Designing a minibinder against a sigma-70 family factor

The target is a sigma-70 family RNA polymerase sigma factor from Eubacteriales, possibly a single domain of it. Sigma factors direct bacterial RNA polymerase to promoters.

Target sequence: MKKIPITDYLYADSETGAQRLNCSRATRSALKAVLPQVIRRELTPQQRRCLELRFGKMMSQQEIARELHVSQPTVSRHLKTALGTLSNRLYYCKSALSRANDSWIKYLE

The site is mostly helical, with nonpolar residues such as L10, L35, F55 and L86 alongside charged ones such as K32, R54 and K57. The binder has 64 residues and meets the site with two helices and the loop between them.

Starting binder: GDEDADDRRGVFVPLQAILAIRLFGISPEEERALRSLLAAYEVAKRRGDRRARRRIRRRIRRVL

The two are predicted to dock like this:
């Protein structure tokens, strides 16, 4: 079975329906800072482990499946669900931050 | 001992790039740069080129 390149994970937006919004550099920095906490709190241990092996150690899904003693379709599902969860949680964080910034600017007028 | 803090922080750098492209509509120049760097990173990993992976991670961080 051929390896799935890491760039294939760039094209999942149509499946999740995730909204793409432009981010300021400050907003991206804030979201980057909370990412480890979101991974720890919102993902199952299996999902987190799959993310670390795939993106940290750059293991293929087949290699991860062997490492964790699960099927490759299970690894694929864990990765898809993990990325969807992260996208959803970070989208809500971004939305709240944008609304707070707008209110603060109005206050300073 | 352990690998330095750069190697540990590097675990999330490819993930952060993917999330930036998927989720937060970065500029076309930033997206183009990240896509190129992610592709090069995967090639460097397949070759076992640890030095190239480290350089590419640093470049990704600058875009992010």
């Amino acid at each position: 079975m051929k390896k799935i390149p890491i760039t294939d994970y760039l094209y999942a937006d149509s499946e999740t329906g995730a909204q793409r919004l432009n981010c300021s550099r400050a907003t991206r920095s804030a979201l980057k800072a909370v990412l480890p906490q979101v991974i720890r709190r919102e993902l199952t241990p299996q999902q987190r482990r799959c993310l670390e092996l795939r993106f940290g150690k750059m293991m293929s899904q087949q290699e991860i499946a062997r490492e964790l003693h699960v099927s490759q379709p299970t690894v694929s599902r864990h990765l898809k669900t993990a990325l969807g969860t992260l996208s959803n949680r970070l989208y809500y964080c971004k939305s709240a931050l944008s609304r707070a910034n707008d209110s603060w600017i109005k206050y300073l007028e | 001992g352990d690998e330095d803090a750069d190697d540990r922080r590097g675990v999330f750098v490819p993930l952060q790039a993917i999330l930036a492209i998927r989720l937060f509509g970065i500029s076309p120049e930033e997206e183009r740069a990240l896509r190129s760097l992610l592709a090069a990173y995967e090639v460097a990993k397949r070759r076992g080129d640890r030095r190239a992976r480290r350089r590419i991670r640093r470049r990704i961080r600058r875009v992010l």

Every structure and binding effect described here is computed, and none is measured. Each round makes substitutions in the running best and is compared with it.

1. What does I26L do in the binder's loop, where isoleucine only grazes target R28? Prediction: The substitution improves binding and is carried forward. Leucine packs against R28, perhaps because branching farther from the backbone helps it reach the arginine's side chain.

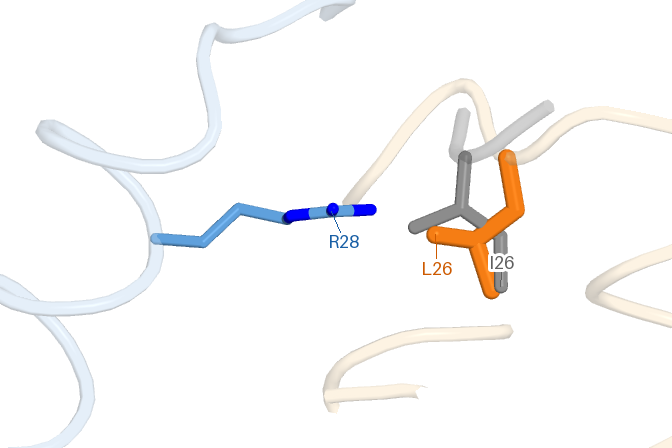
I26L beside target R28, with the old side chain in gray, the new one in orange and the target's residues in blue. Each close-up shows one of several predicted models, with close polar atoms joined by dashes; some don't hold up in repeat predictions, and the text doesn't count them.

2. How does L15Y fare in helix 1, where the binder's leucine sits against target L51, F55 and L86? Prediction: It scores below the running best, so L15 stays. Tyrosine touches target L51 and E52 but loses F55 and L86, and the binder shifts. The larger ring with its polar hydroxyl probably fits this nonpolar patch poorly.

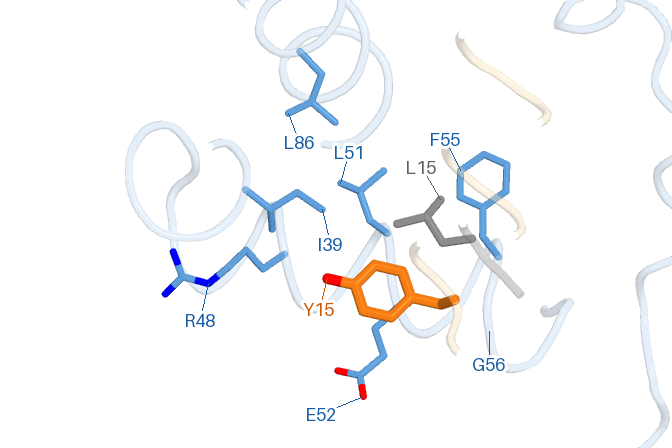
L15Y with target residues including L51, E52, F55 and L86.

3. What comes of P14V + K45Y? Binder P14, in helix 1, lightly touches target I6, F55 and M58, while binder K45, in helix 2, packs on target M58 and hydrogen-bonds to the backbone of K57. Prediction: Predicted affinity is higher, and both substitutions are kept. Valine packs on target I6 and F55, and tyrosine lies against G56, K57 and M58. Removing a helical proline and adding a broad ring could each help, but their effects cannot be separated here.

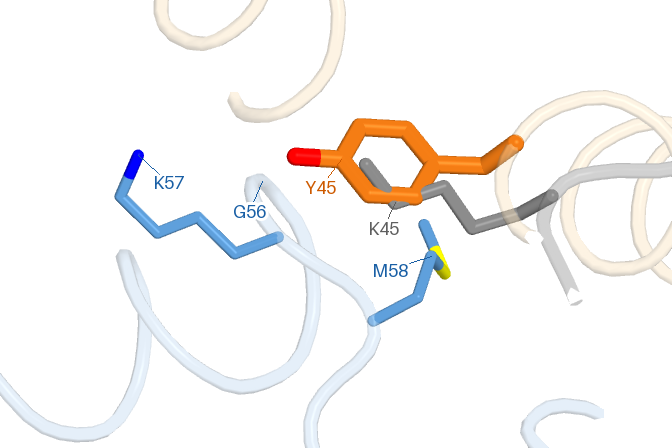
K45Y with target G56, K57 and M58.

4. What is the effect of I18L, in helix 1, where the binder's isoleucine rests on target L10 and F55? Prediction: The swap is computed to be unfavorable and is dropped. Leucine touches the same residues, so the contacts do not explain the result. Side-chain shape may matter.

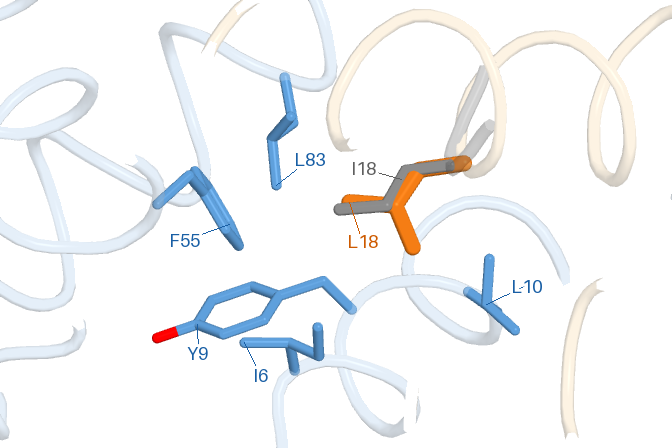
I18L with target I6, Y9, L10, F55 and L83.

5. How does I18R + L23S compare? Binder I18 packs on target L10 and F55, and binder L23, late in helix 1, on target S87 and L90. Prediction: The pair impairs binding and is discarded. Arginine keeps only F55, serine trades its packing for a hydrogen bond to S87, and the binder moves. Lost nonpolar contact is a likely cause, though neither substitution is tested alone.

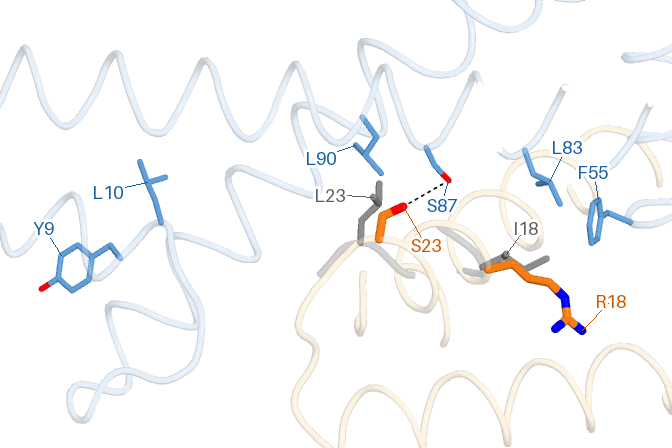
I18R + L23S with target residues including L10, F55, S87 and L90.

6. What happens with I18R + L19V? Beside binder I18, with its contacts to target L10 and F55, binder L19 reaches target L35, L86, S87 and L90. Prediction: Predicted affinity is far lower, and both original residues stay. Arginine again holds only F55, valine holds only L90, and the binder is displaced. Together they probably strip much of the packing from the middle of helix 1.

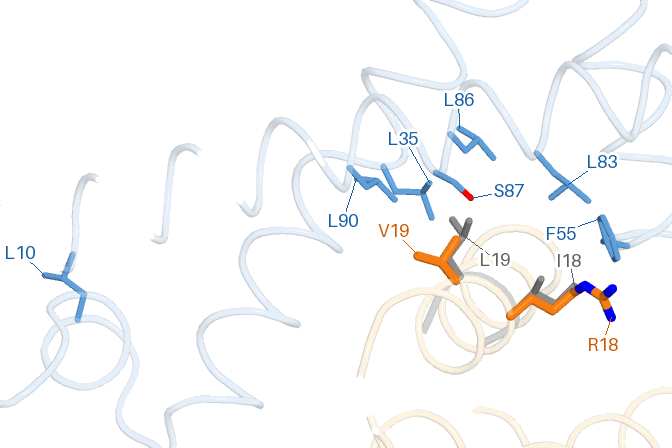
I18R + L19V with target residues including L10, L35, F55, L86 and L90.

7. Where does D7S + L38E lead? Binder D7, in helix 1, touches target G56 and forms a salt bridge with K57, while binder L38, in helix 2, contacts target I6. Prediction: The variant scores far below the running best and is set aside. It cannot be placed reliably on the target, so its contacts are unknown. Removing a salt bridge or putting a charge against I6 could be responsible.

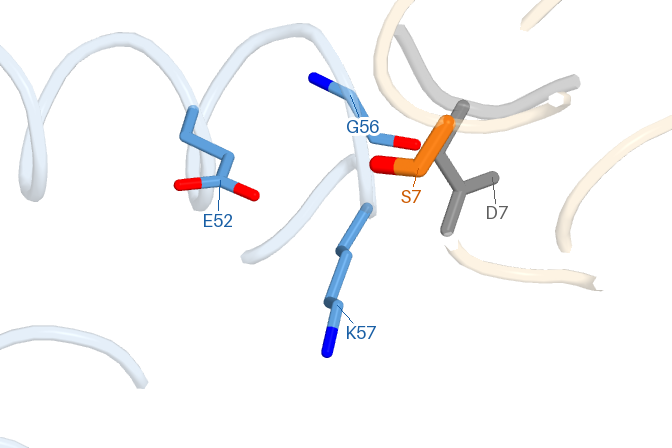
D7S with target E52, G56 and K57.

8. What does G10F do at a helix 1 position where the binder's glycine just brushes target F55? Prediction: Binding is impaired, and glycine remains. Phenylalanine still hardly touches F55, so the added bulk seems to bring no useful packing. The contacts give no clear reason for the decline.

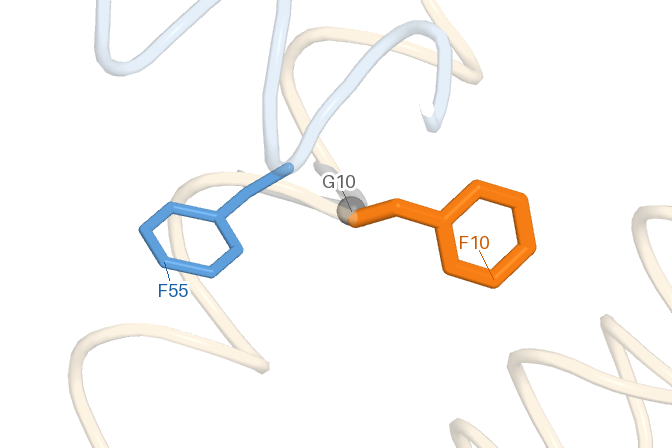
G10F beside target F55.

9. How does R22L + L26V fare? Binder R22, in helix 1, hydrogen-bonds to target S87 and the backbone of Y9, and binder L26 now touches target R28 only lightly. Prediction: The combination is computed to be unfavorable and is not kept. The new leucine packs on target L10 but cannot make arginine's hydrogen bonds, and valine still only skims R28. Binder L19 also loses target L86, S87 and L90. These losses may explain the result, without singling out either substitution.

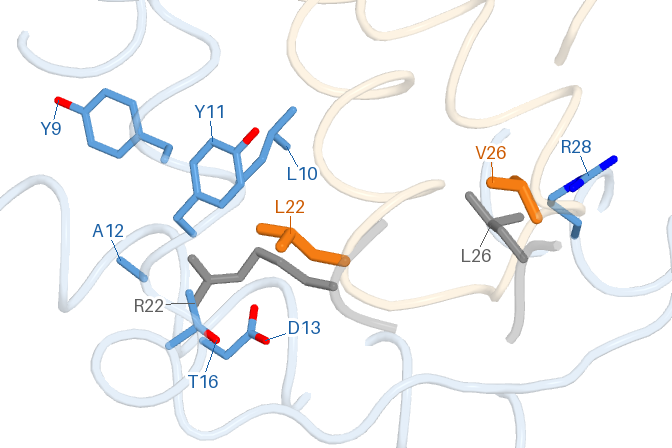
R22L + L26V with target residues including Y9, L10 and R28.

10. What follows from R46G, in helix 2, where the binder's arginine has no lasting contact with the target? Prediction: Predicted affinity is about the same, and the running best keeps R46. Glycine makes no steady contact either, which suggests that this position contributes little to the interface.

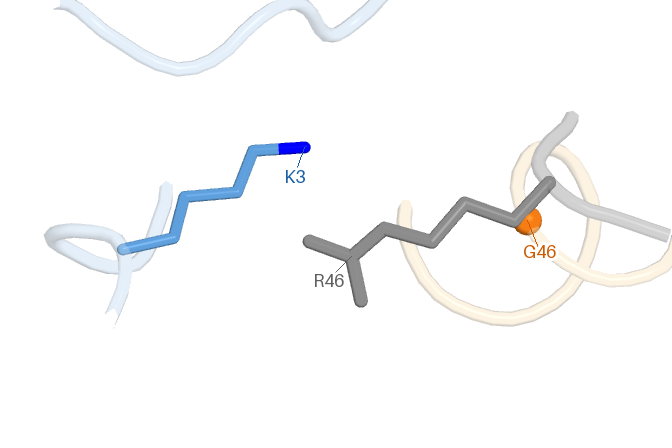
R46G near target K3.

11. What does Q16I change in helix 1, where the binder's glutamine lies against target K32? Prediction: The variant scores about level with the running best, and Q16 stays for now. Isoleucine keeps K32 and adds target L35, but the extra nonpolar contact brings no evident gain.

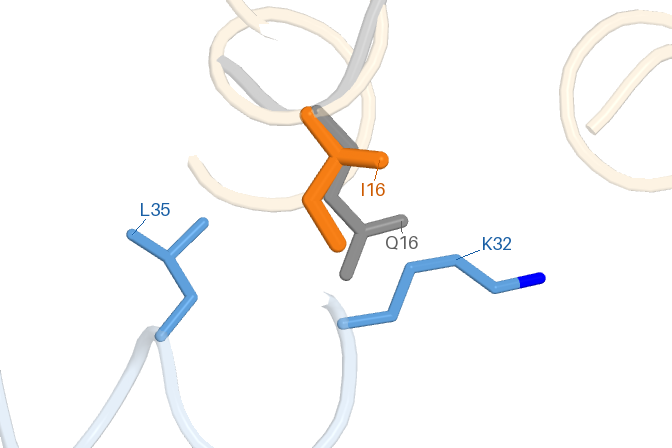
Q16I with target K32 and L35.

12. How does R22K + Y41E compare? Binder R22 hydrogen-bonds to target S87 and the Y9 backbone, and binder Y41, in helix 2, packs on target M58. Prediction: The pair greatly impairs binding and is dropped. No dependable bound arrangement emerges. Lysine keeps the charge but has fewer hydrogen-bond donors, and glutamate replaces a ring with a charge beside methionine, so either or both could be at fault.

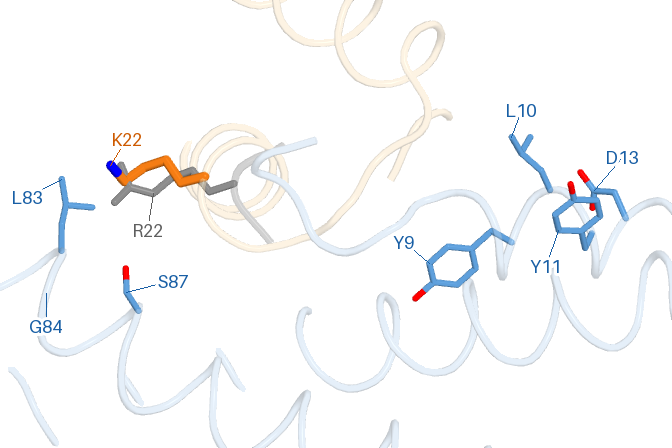
R22K with target residues including Y9, L10, Y11 and S87.

13. What is the effect of I18V on the binder isoleucine that contacts target L10 and F55? Prediction: Predicted affinity is lower, so I18 is retained. Valine loses L10 and scarcely reaches F55, while neighboring binder L19 loses target S87 and L90. Since leucine also fares worse here, the position appears to need both isoleucine's length and its branching pattern.

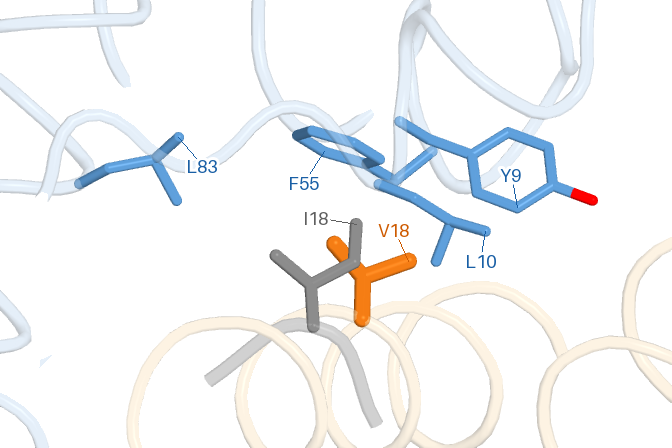
I18V with target Y9, L10, F55 and L83.

14. What comes of L23F, where the binder's leucine rests on target S87 and L90? Prediction: It is computed to be strongly unfavorable and is discarded. Phenylalanine keeps S87, gains target A18 and L21, and forms a backbone hydrogen bond with L21, but it leaves L90. The serine variant in round 5 also lacks L90, so that contact may matter more than the new ones.

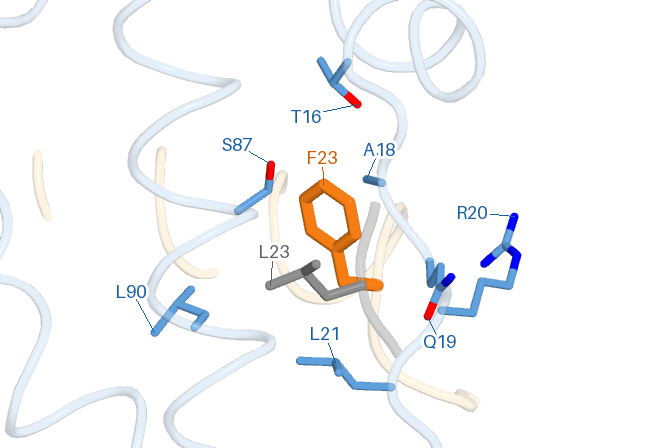
L23F with target residues including A18, L21, S87 and L90.

15. How does V14I fare, where the binder's valine from round 3 packs on target I6 and F55? Prediction: It scores above the running best and is carried forward. Isoleucine has the same partners, and its extra carbon may fill the space between them better. The hydrogen bond from binder R22 to target S87 disappears, as it also does in round 10, so it seems dispensable.

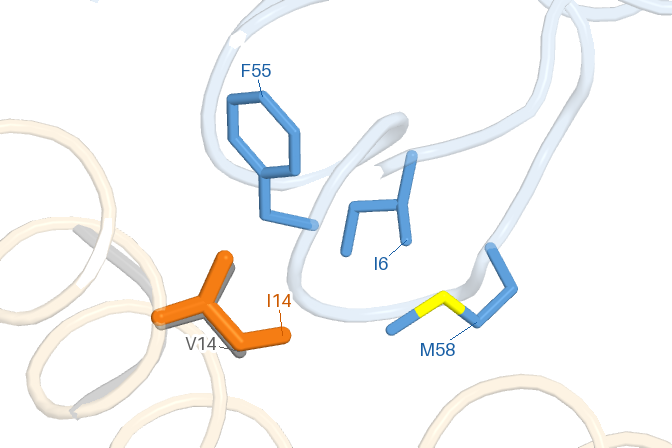
V14I with target I6, F55 and M58.

16. What does F12M + Q16E do in helix 1, where binder F12 contacts target L35 and P36 and binder Q16 contacts target K32? Prediction: The pair improves binding, and both are kept. Flexible methionine holds L35 and P36 and also reaches target I39. Glutamate packs on K32, whose opposite charge may suit it, although no salt bridge appears. Neither substitution can take the credit alone.

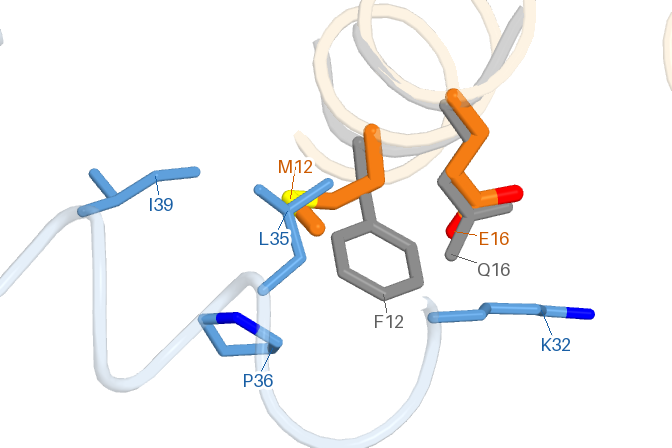
F12M + Q16E with target K32, L35, P36 and I39.

The design from round 16 is the overall best, differing from the start by F12M + P14I + Q16E + I26L + K45Y. Its predicted affinity is far higher than the starting binder's, and its interface is modelled with confidence.

Final binder: GDEDADDRRGVMVILEAILAIRLFGLSPEEERALRSLLAAYEVAYRRGDRRARRRIRRRIRRVL

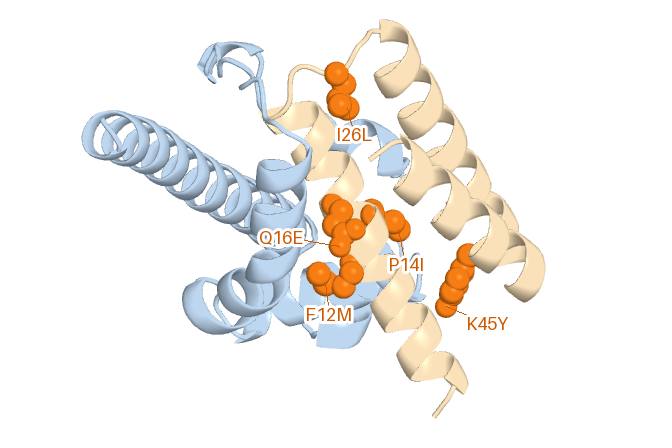
The whole final complex, with the target in pale blue, the binder in pale orange and the side chains that differ from the start as orange spheres.

For this target, the predictions favor closely fitted aliphatic side chains along binder helix 1. Isoleucine suits position 14, against target I6 and F55, and position 18, against target L10 and F55. Leucine suits position 15, against target L51, F55 and L86, and positions 19 and 23, which share target S87 and L90. Leucine is also preferred to isoleucine at loop position 26.

Around this core, the evidence comes from paired substitutions and is less certain. It favors binder M12 near target L35 and I39, binder E16 by target K32, and binder Y41 and Y45 over target M58. It also supports keeping binder L38 against target I6, binder D7 for its salt bridge to target K57, and binder R22 for its hydrogen bond to the target's Y9 backbone.

The predictions argue against aromatic rings at binder positions 10, 15 and 23, against leucine or valine at 18, and, more tentatively, against shortening core side chains or placing charges on nonpolar patches. They favor the right shape at each position over simply adding contacts.